Target, an anti-sigma factor antagonist from Chloroflexota: MEVEVVNFKRSSIVNVKGRIDSSTSPELLRKFNTLIDDGTYRIVFNMNEVTFISSAGLRVLITTQKKCKRHNRGELVLSSVPENILAALDLAGFLPLFKIYTTDIEAVGNF

Starting minibinder: EKRERMHKQLMELIKRKGLGPLFGLFKKQNRLAEAQEEGDEELAEILMEEVLDAVAEHPDDLMDAIQEVLAQN

In silico complex, binder last:
Amino acid sequence: MEVEVVNFKRSSIVNVKGRIDSSTSPELLRKFNTLIDDGTYRIVFNMNEVTFISSAGLRVLITTQKKCKRHNRGELVLSSVPENILAALDLAGFLPLFKIYTTDIEAVGNF
Amino acid sequence: EKRERMHKQLMELIKRKGLGPLFGLFKKQNRLAEAQEEGDEELAEILMEEVLDAVAEHPDDLMDAIQEVLAQN
């Protein structure tokens, strides 16, 4: 799993390549926590190159969304979600929990 | 088709594993989706917090069931 963070003045984009499972999700959670601890609460999670997400990965998304929305300071949004990942979110009933955009530009533009 | 089949598989798996309390969570998720569709922003915000908290309290059972259904499809 490879993680890239691109910081802007009022938001950040997190790009992930590969699998999000129980062995890799702690690193992803730490990346999100670092952003939040540094005062970034508007986060785009770009999933274009995510090949798999497990229950541990879904928990990271939920935990991070709770933190971002605390104090009405922001939200976690998703971009470029592959169809298999979208199906997992839909099956879990998680689609209402996240705004989903086709591109990072759309996501950032709607904060 | 595929979405409906996977949802049916999930409901059957939940029943088989005795995870009936998760049906209450699904009801909350549906109420949230309805509030969002109706544009009731105040209700949607309240329900969002409740759903996020509820998912965090039941994550392993729900997530494991979802992952099992996904692996079969």
């Amino acid at each position: 799993m490879e993680v890239e963070v691109v910081n802007f003045k009022r938001s950040s984009i997190v790009n992930v390549k590969g699998r999000i499972d129980s062995s890799t999700s702690p690193e992803l959670l730490r990346k999100f926590n670092t952003l939040i601890d540094d005062g970034t609460y508007r986060i785009v999670f770009n999933m274009n190159e995510v090949t798999f997400i497990s229950s541990a990965g879904l928990r990271v998304l939920i935990t991070t969304q709770k933190k971002c929305k605390r104090h009405n300071r922001g939200e976690l949004v998703l971009s470029s979600v592959p169809e298999n990942i979208l199906a997992a979110l839909d099956l879990a009933g998680f689609l209402p929990l996240f705004k989903i955009y086709t591109t990072d530009i759309e996501a950032v533009g709607n904060f | 088709e595929k979405r409906e089949r996977m949802h049916k598989q999930l409901m059957e798996l939940i029943k088989r594993k005795g995870l009936g309390p998760l049906f209450g969570l699904f009801k909350k998720q549906n109420r949230l989706a309805e509030a969002q569709e109706e544009g009731d922003e105040e209700l949607a915000e309240i329900l969002m917090e409740e759903v996020l908290d509820a998912v965090a309290e039941h994550p392993d059972d729900l997530m494991d069931a979802i992952q099992e259904v996904l692996a079969q499809n």

Nothing was measured in the lab: all structures, and the scores behind each outcome, were computed.

## Variant 1: position 52

Mutating the binder's leucine 52 to valine scored below the starting design, which remained the template. From helix 3, Leu52 had reached target Ile62, Gln65, Lys66 and Leu97. Valine kept only Ile62 and the pose shifted, suggesting it was too short to span this patch.

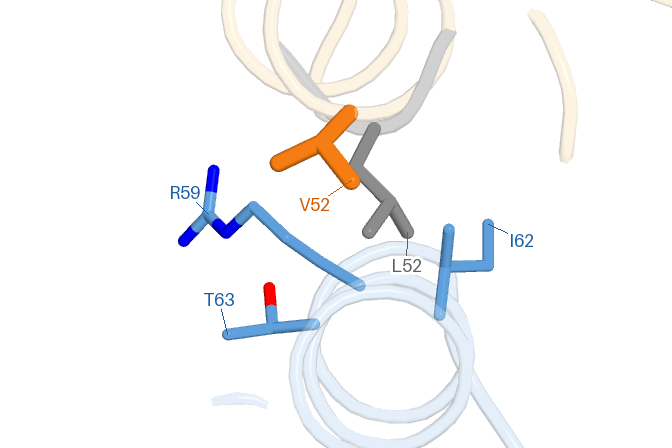
Leucine 52 to valine (old side chain gray, new orange) near target Arg59, Ile62 and Thr63 (blue), with the old binder overlaid on the new pose. In every panel, a dashed line is a polar contact in that particular model; the text goes by what most predictions agree on, which may be fewer bonds.

## Variant 2: positions 67 and 70

Glutamine 67 to glycine with leucine 70 to alanine scored below the template. Late in helix 3, position 67 lost target Ser54, while position 70 went from covering target Ala88 and Leu91 to grazing Leu91. Either truncation could be responsible.

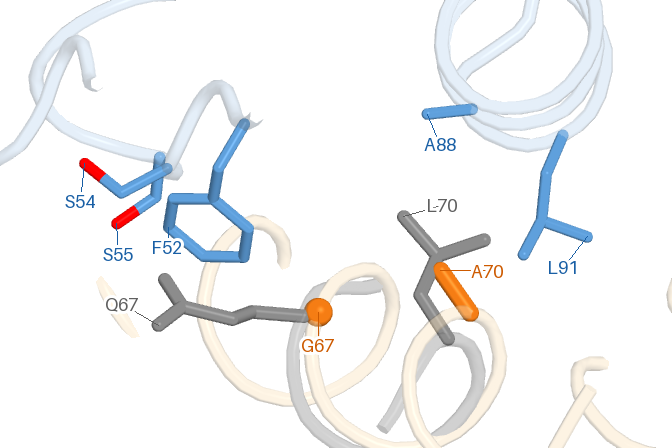
Glutamine 67 to glycine and leucine 70 to alanine, near target Ser54, Ala88 and Leu91.

## Variant 3: positions 56 and 67

Together, alanine 56 to tyrosine and glutamine 67 to glutamate scored about level with the template and were not kept. Tyrosine leaned on target Lys66, which alanine had scarcely reached, and glutamate traded target Ser54 for hydrogen bonds to Ser55. These added contacts brought no clear benefit.

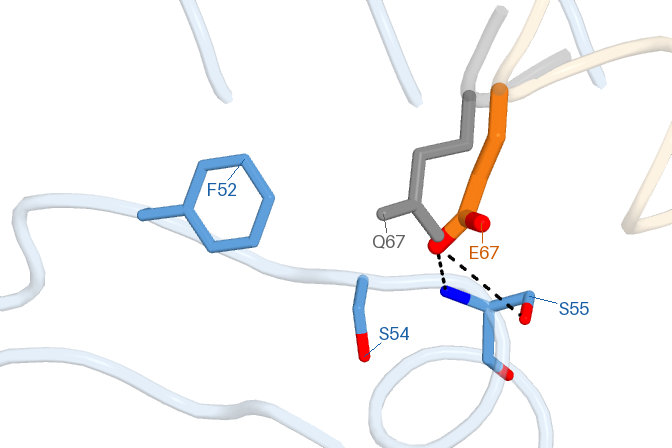
Glutamine 67 to glutamate, beside target Phe52, Ser54 and Ser55.

## Variant 4: position 67

Glutamine 67 to proline scored below the template. Contact with target Ser54 disappeared, and proline, lacking a backbone amide hydrogen, may also have strained helix 3.

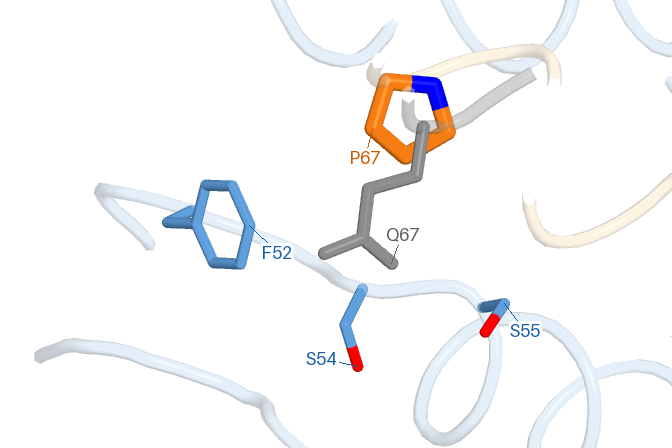
Glutamine 67 to proline, near target Phe52, Ser54 and Ser55.

## Variant 5: position 52

With leucine 52 to histidine, the design scored far below the template. Histidine kept target Ile62 and hydrogen-bonded to Thr63, but gave up Gln65, Lys66 and Leu97 as the binder shifted. A polar ring probably substitutes poorly for leucine against these nonpolar surfaces.

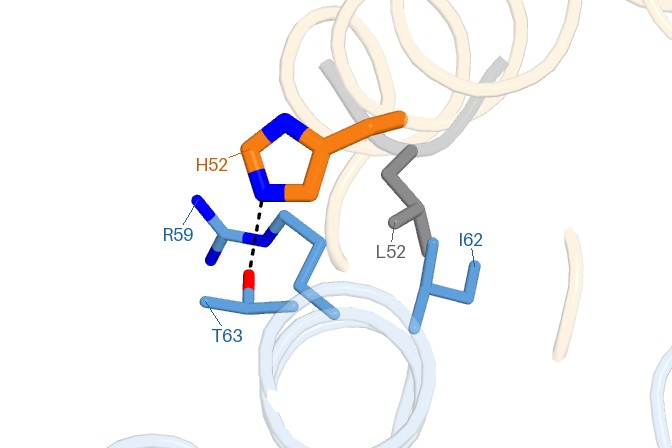
Leucine 52 to histidine near target Ile62 and Thr63, with the old binder overlaid on the new pose.

## Variant 6: position 32

Leucine 32 to methionine, in helix 2, scored below the template. Methionine retained target Pro96 and added Leu97, but binder Gln36 lost its packing and backbone hydrogen bond with that proline. The loss may have outweighed the gain.

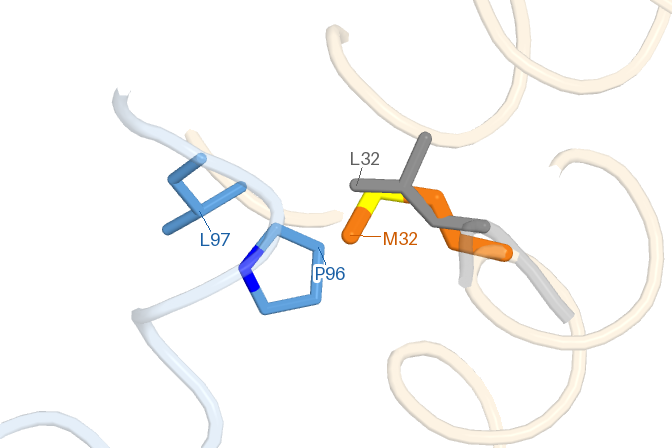
Leucine 32 to methionine, beside target Pro96 and Leu97.

## Variant 7: positions 56 and 66

Alanine 56 to leucine with isoleucine 66 to valine scored far above the template and replaced it. Leucine reached target Ile62, plausibly extending the hydrophobic face of helix 3, while valine kept isoleucine's partners, target Leu91 and Ala92. Binder Gln29 also gained a hydrogen bond to the backbone of target Gly93. Neither mutation was tested alone.

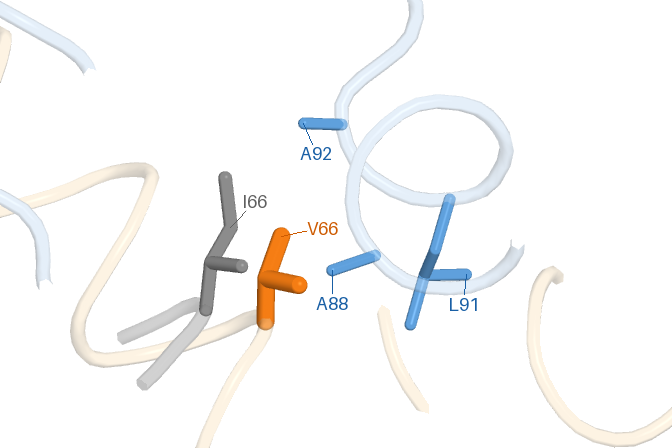
Isoleucine 66 to valine, beside target Ala88, Leu91 and Ala92.

## Variant 8: positions 55 and 65

Valine 55 to threonine plus alanine 65 to valine, both in helix 3, scored about the same as the template, which stayed. Threonine, shaped much like valine, still rested on target Ile62 and Phe94. Position 65 had no lasting target contact in either form.

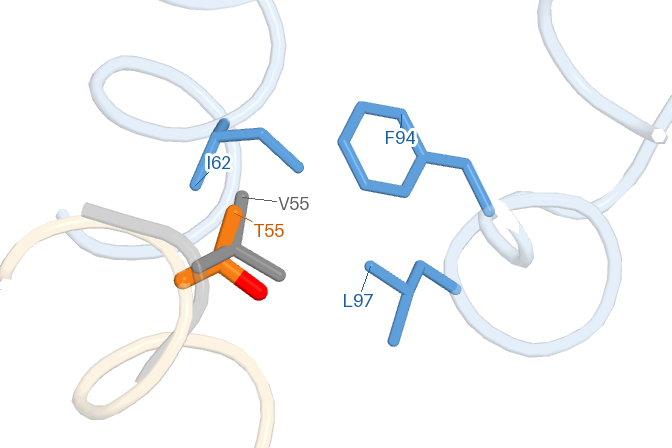
Valine 55 to threonine, near target Ile62, Phe94 and Leu97.

## Variant 9: positions 10 and 66

Combining leucine 10 to isoleucine with valine 66 to tryptophan put the score far below the template. In helix 1, position 10 loosened its hold on target Leu91. Position 66 lost that same leucine and kept only target Ala92, so tryptophan may be too bulky here.

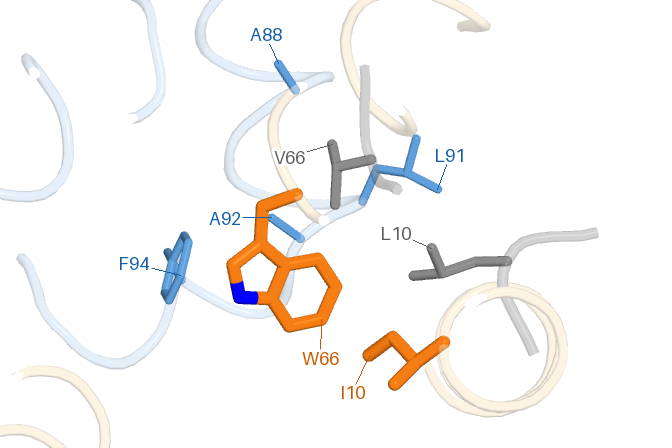
Leucine 10 to isoleucine and valine 66 to tryptophan, around target Leu91 and Ala92.

## Variant 10: positions 51 and 65

Valine 51 to isoleucine with alanine 65 to valine scored below the template. Position 51 still met target Leu97, but neighboring binder Leu52 no longer did, perhaps crowded by the extra methyl group. Val65 again made no stable target contact.

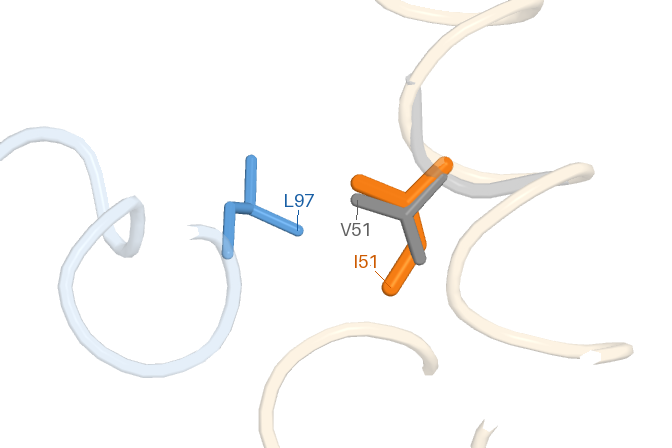
Valine 51 to isoleucine, beside target Leu97.

## Variant 11: positions 29 and 70

The pairing of glutamine 29 to leucine and leucine 70 to isoleucine scored below the template. From helix 2, Gln29 had hydrogen-bonded to the target backbone at Ala92 and Gly93. Leucine added packing against target Phe94 and Leu97, but its side chain cannot form those bonds. Ile70 also lost target Leu91, so either mutation may have hurt.

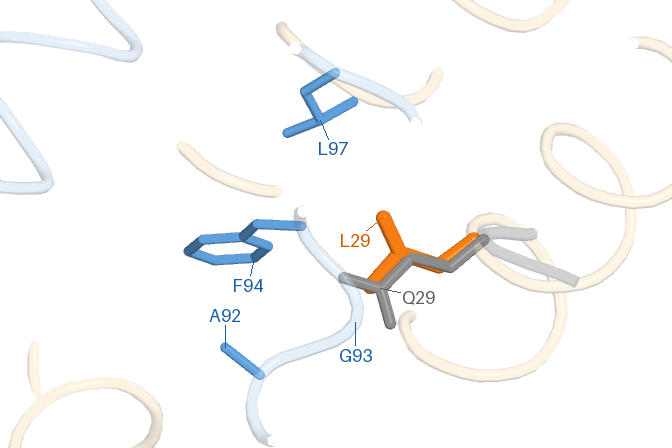
Glutamine 29 to leucine, near target Ala92, Gly93, Phe94 and Leu97.

## Variant 12: positions 26 and 52

Phenylalanine 26 to arginine with leucine 52 to phenylalanine scored below the template. In helix 2, arginine replaced a glancing contact with target Ala92 by a hydrogen bond to Leu91's backbone. Phe52 kept leucine's partners, but binder Val55 lost target Ile62 and binder Pro59 lost target Arg59, possibly because the ring disturbed nearby packing.

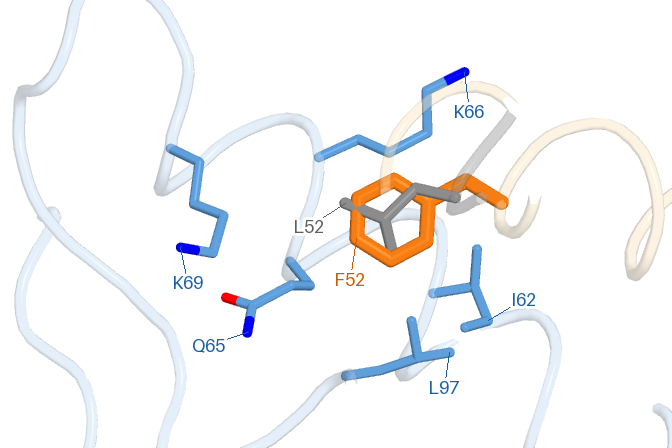
Leucine 52 to phenylalanine, among target Ile62, Gln65, Lys66 and Leu97.

## Variant 13: positions 6 and 56

The variant carrying methionine 6 to isoleucine and leucine 56 to aspartate scored far below the template. Ile6, in helix 1, engaged target Leu91 more fully. Asp56 left target Ile62 for a salt bridge with Arg59, and the pose moved. The charge pair probably could not repay the lost hydrophobic contact.

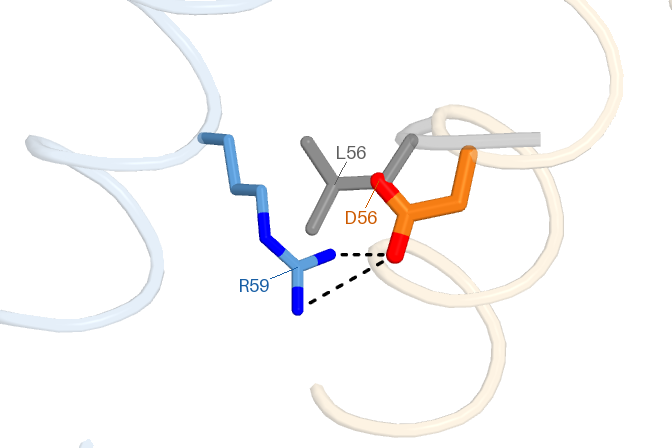
Leucine 56 to aspartate near target Arg59, with the old binder overlaid on the new pose.

## Variant 14: positions 3 and 63

Arginine 3 to methionine with methionine 63 to tryptophan scored above the template, and both were carried forward. In helix 1, position 3 exchanged a salt bridge with target Asp90 for packing against Asp90 and Leu91. In helix 3, tryptophan kept target Ser55, Leu58 and Phe94, added Ser54, Ala88, Leu89 and Ala92, and hydrogen-bonded to Ile53's backbone. The ring seemed to fill a pocket, though its contribution was not isolated.

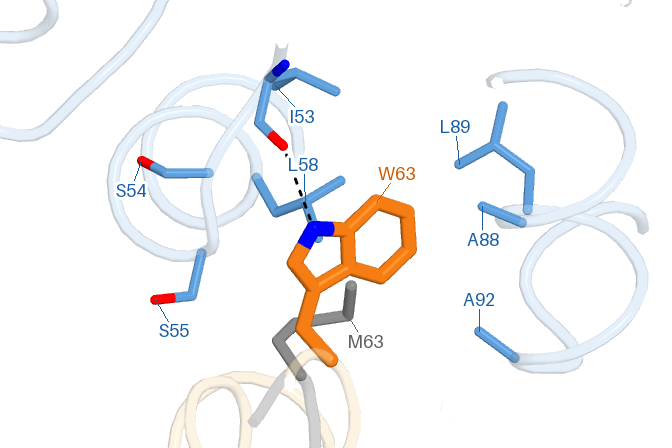
Methionine 63 to tryptophan, among target Ile53, Ser55, Leu58, Leu89 and Ala92.

## Variant 15: positions 10 and 26

Leucine 10 to arginine plus phenylalanine 26 to histidine scored far below the new template. Arg10 touched target Ala92 and hydrogen-bonded to Leu91's backbone instead of packing against that leucine. His26 made no lasting contact, and binder Met3 came off the target. Charge may be unwelcome in this hydrophobic cluster.

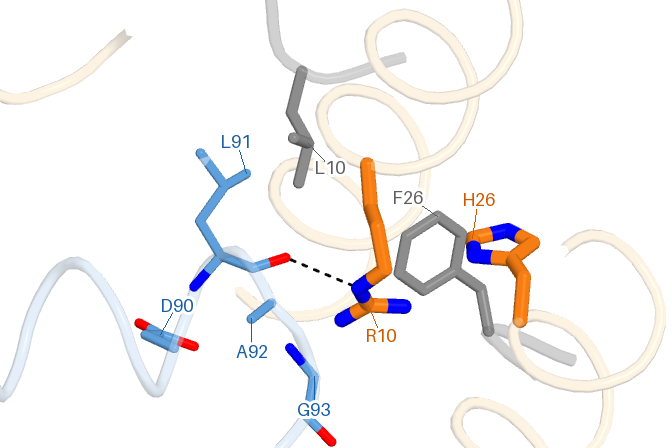
Leucine 10 to arginine and phenylalanine 26 to histidine near target Leu91 and Ala92, with the old binder overlaid on the new pose.

## Variant 16: position 10

On its own, leucine 10 to proline scored far below the template. Binder positions 3, 6 and 10 all lost target Leu91, although binder Gln9 picked it up. Proline likely distorted helix 1 as well as removing leucine's nonpolar reach.

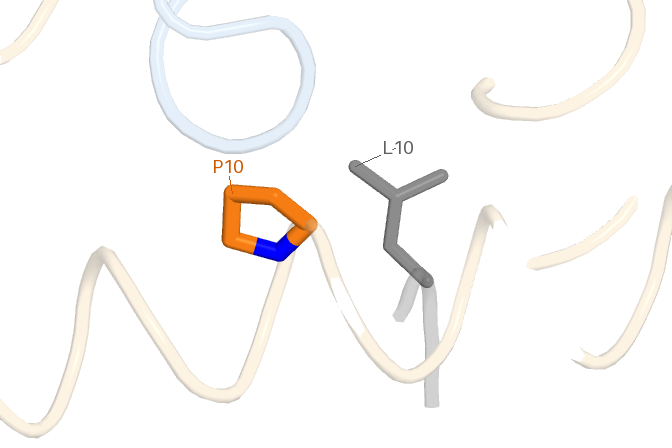
Leucine 10 to proline, with the old binder overlaid on the new pose and no target residue near enough to draw.

## Variant 17: positions 32 and 52

Changing leucine 32 to tyrosine and leucine 52 to tryptophan gave a score far below the template. Both rings kept the leucines' partners, and Trp52 added target Lys69. However, binder Gln36 lost target Pro96 and binder Met48 lost target Leu97, suggesting that the added bulk displaced neighbors.

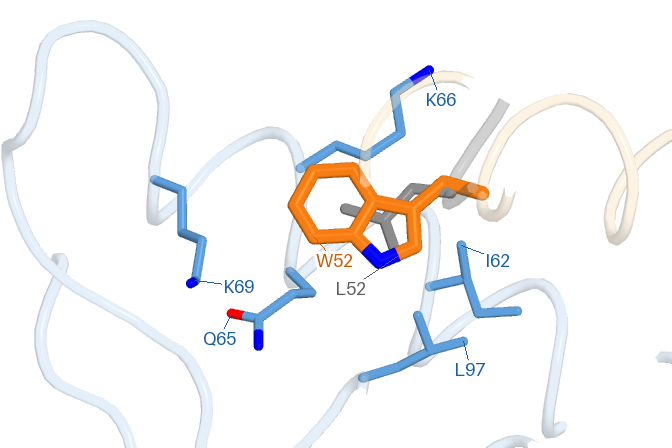
Leucine 52 to tryptophan, among target Ile62, Lys66, Lys69 and Leu97.

## Variant 18: positions 7 and 63

Histidine 7 to methionine with tryptophan 63 to valine scored below the template. Position 7, in helix 1, touched target Leu91 either way. Val63 kept only target Ser55 and Leu58 and lost the hydrogen bond to Ile53, making an underfilled pocket a plausible cause.

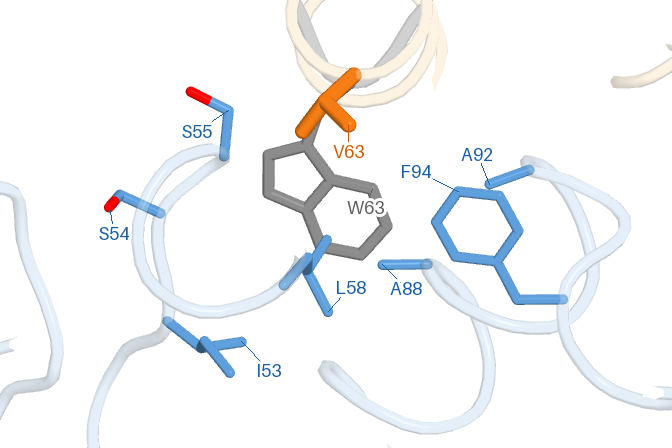
Tryptophan 63 to valine, near target Ile53, Ser55, Leu58 and Phe94.

## Variant 19: position 59

Proline 59 to valine scored above the template and was kept. The side chain's contact moved from target Arg59 to Phe94. Nonpolar packing against that ring may have helped, as may removing a proline from helix 3.

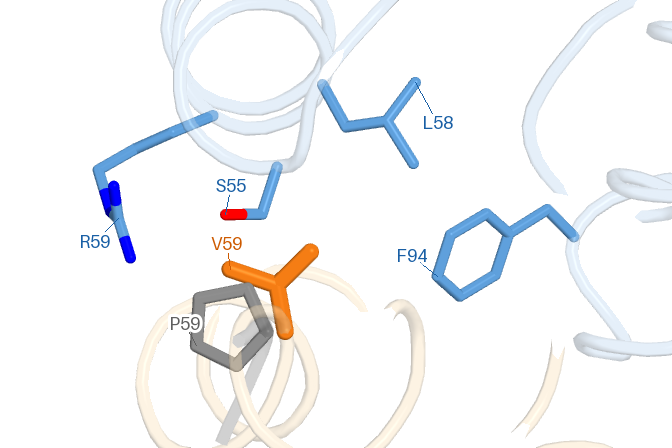
Proline 59 to valine, near target Leu58, Arg59 and Phe94.

## What the predictions favor

Variant 19 was the best design and scored far above the start. It carried arginine 3 to methionine, alanine 56 to leucine, proline 59 to valine, methionine 63 to tryptophan and isoleucine 66 to valine.

Final sequence: EKMERMHKQLMELIKRKGLGPLFGLFKKQNRLAEAQEEGDEELAEILMEEVLDAVLEHVDDLWDAVQEVLAQN

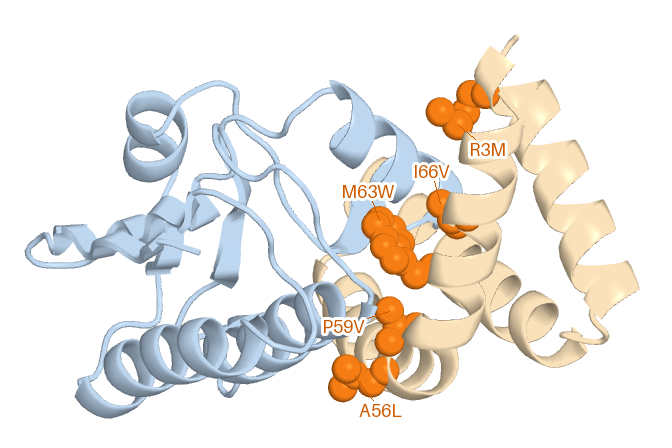
The final complex, with the target pale blue, the binder pale orange and side chains that differ from the start as orange spheres.

The predictions favor a hydrophobic face on binder helix 3, sized to each site. Leu52 and Leu56 cover target Ile62, Val51 meets target Leu97, Val59 meets target Phe94, and compact Val66 sits against target Leu91 and Ala92. A large ring suits position 63, between target Leu58 and Leu89. The preferences at 51, 56, 63 and 66 rest on paired mutations.

They also favor surrounding target Leu91 with nonpolar binder residues, notably Leu10 and Leu70, while binder Gln29 and Gln36 hydrogen-bond to the target backbone and binder Leu32 rests on target Pro96. They disfavor proline at binder positions 10, 59 and 67 and valine or histidine at 52. With less certainty, they argue against charge at 10 or 56 and aromatic bulk at 32, 52 or 66.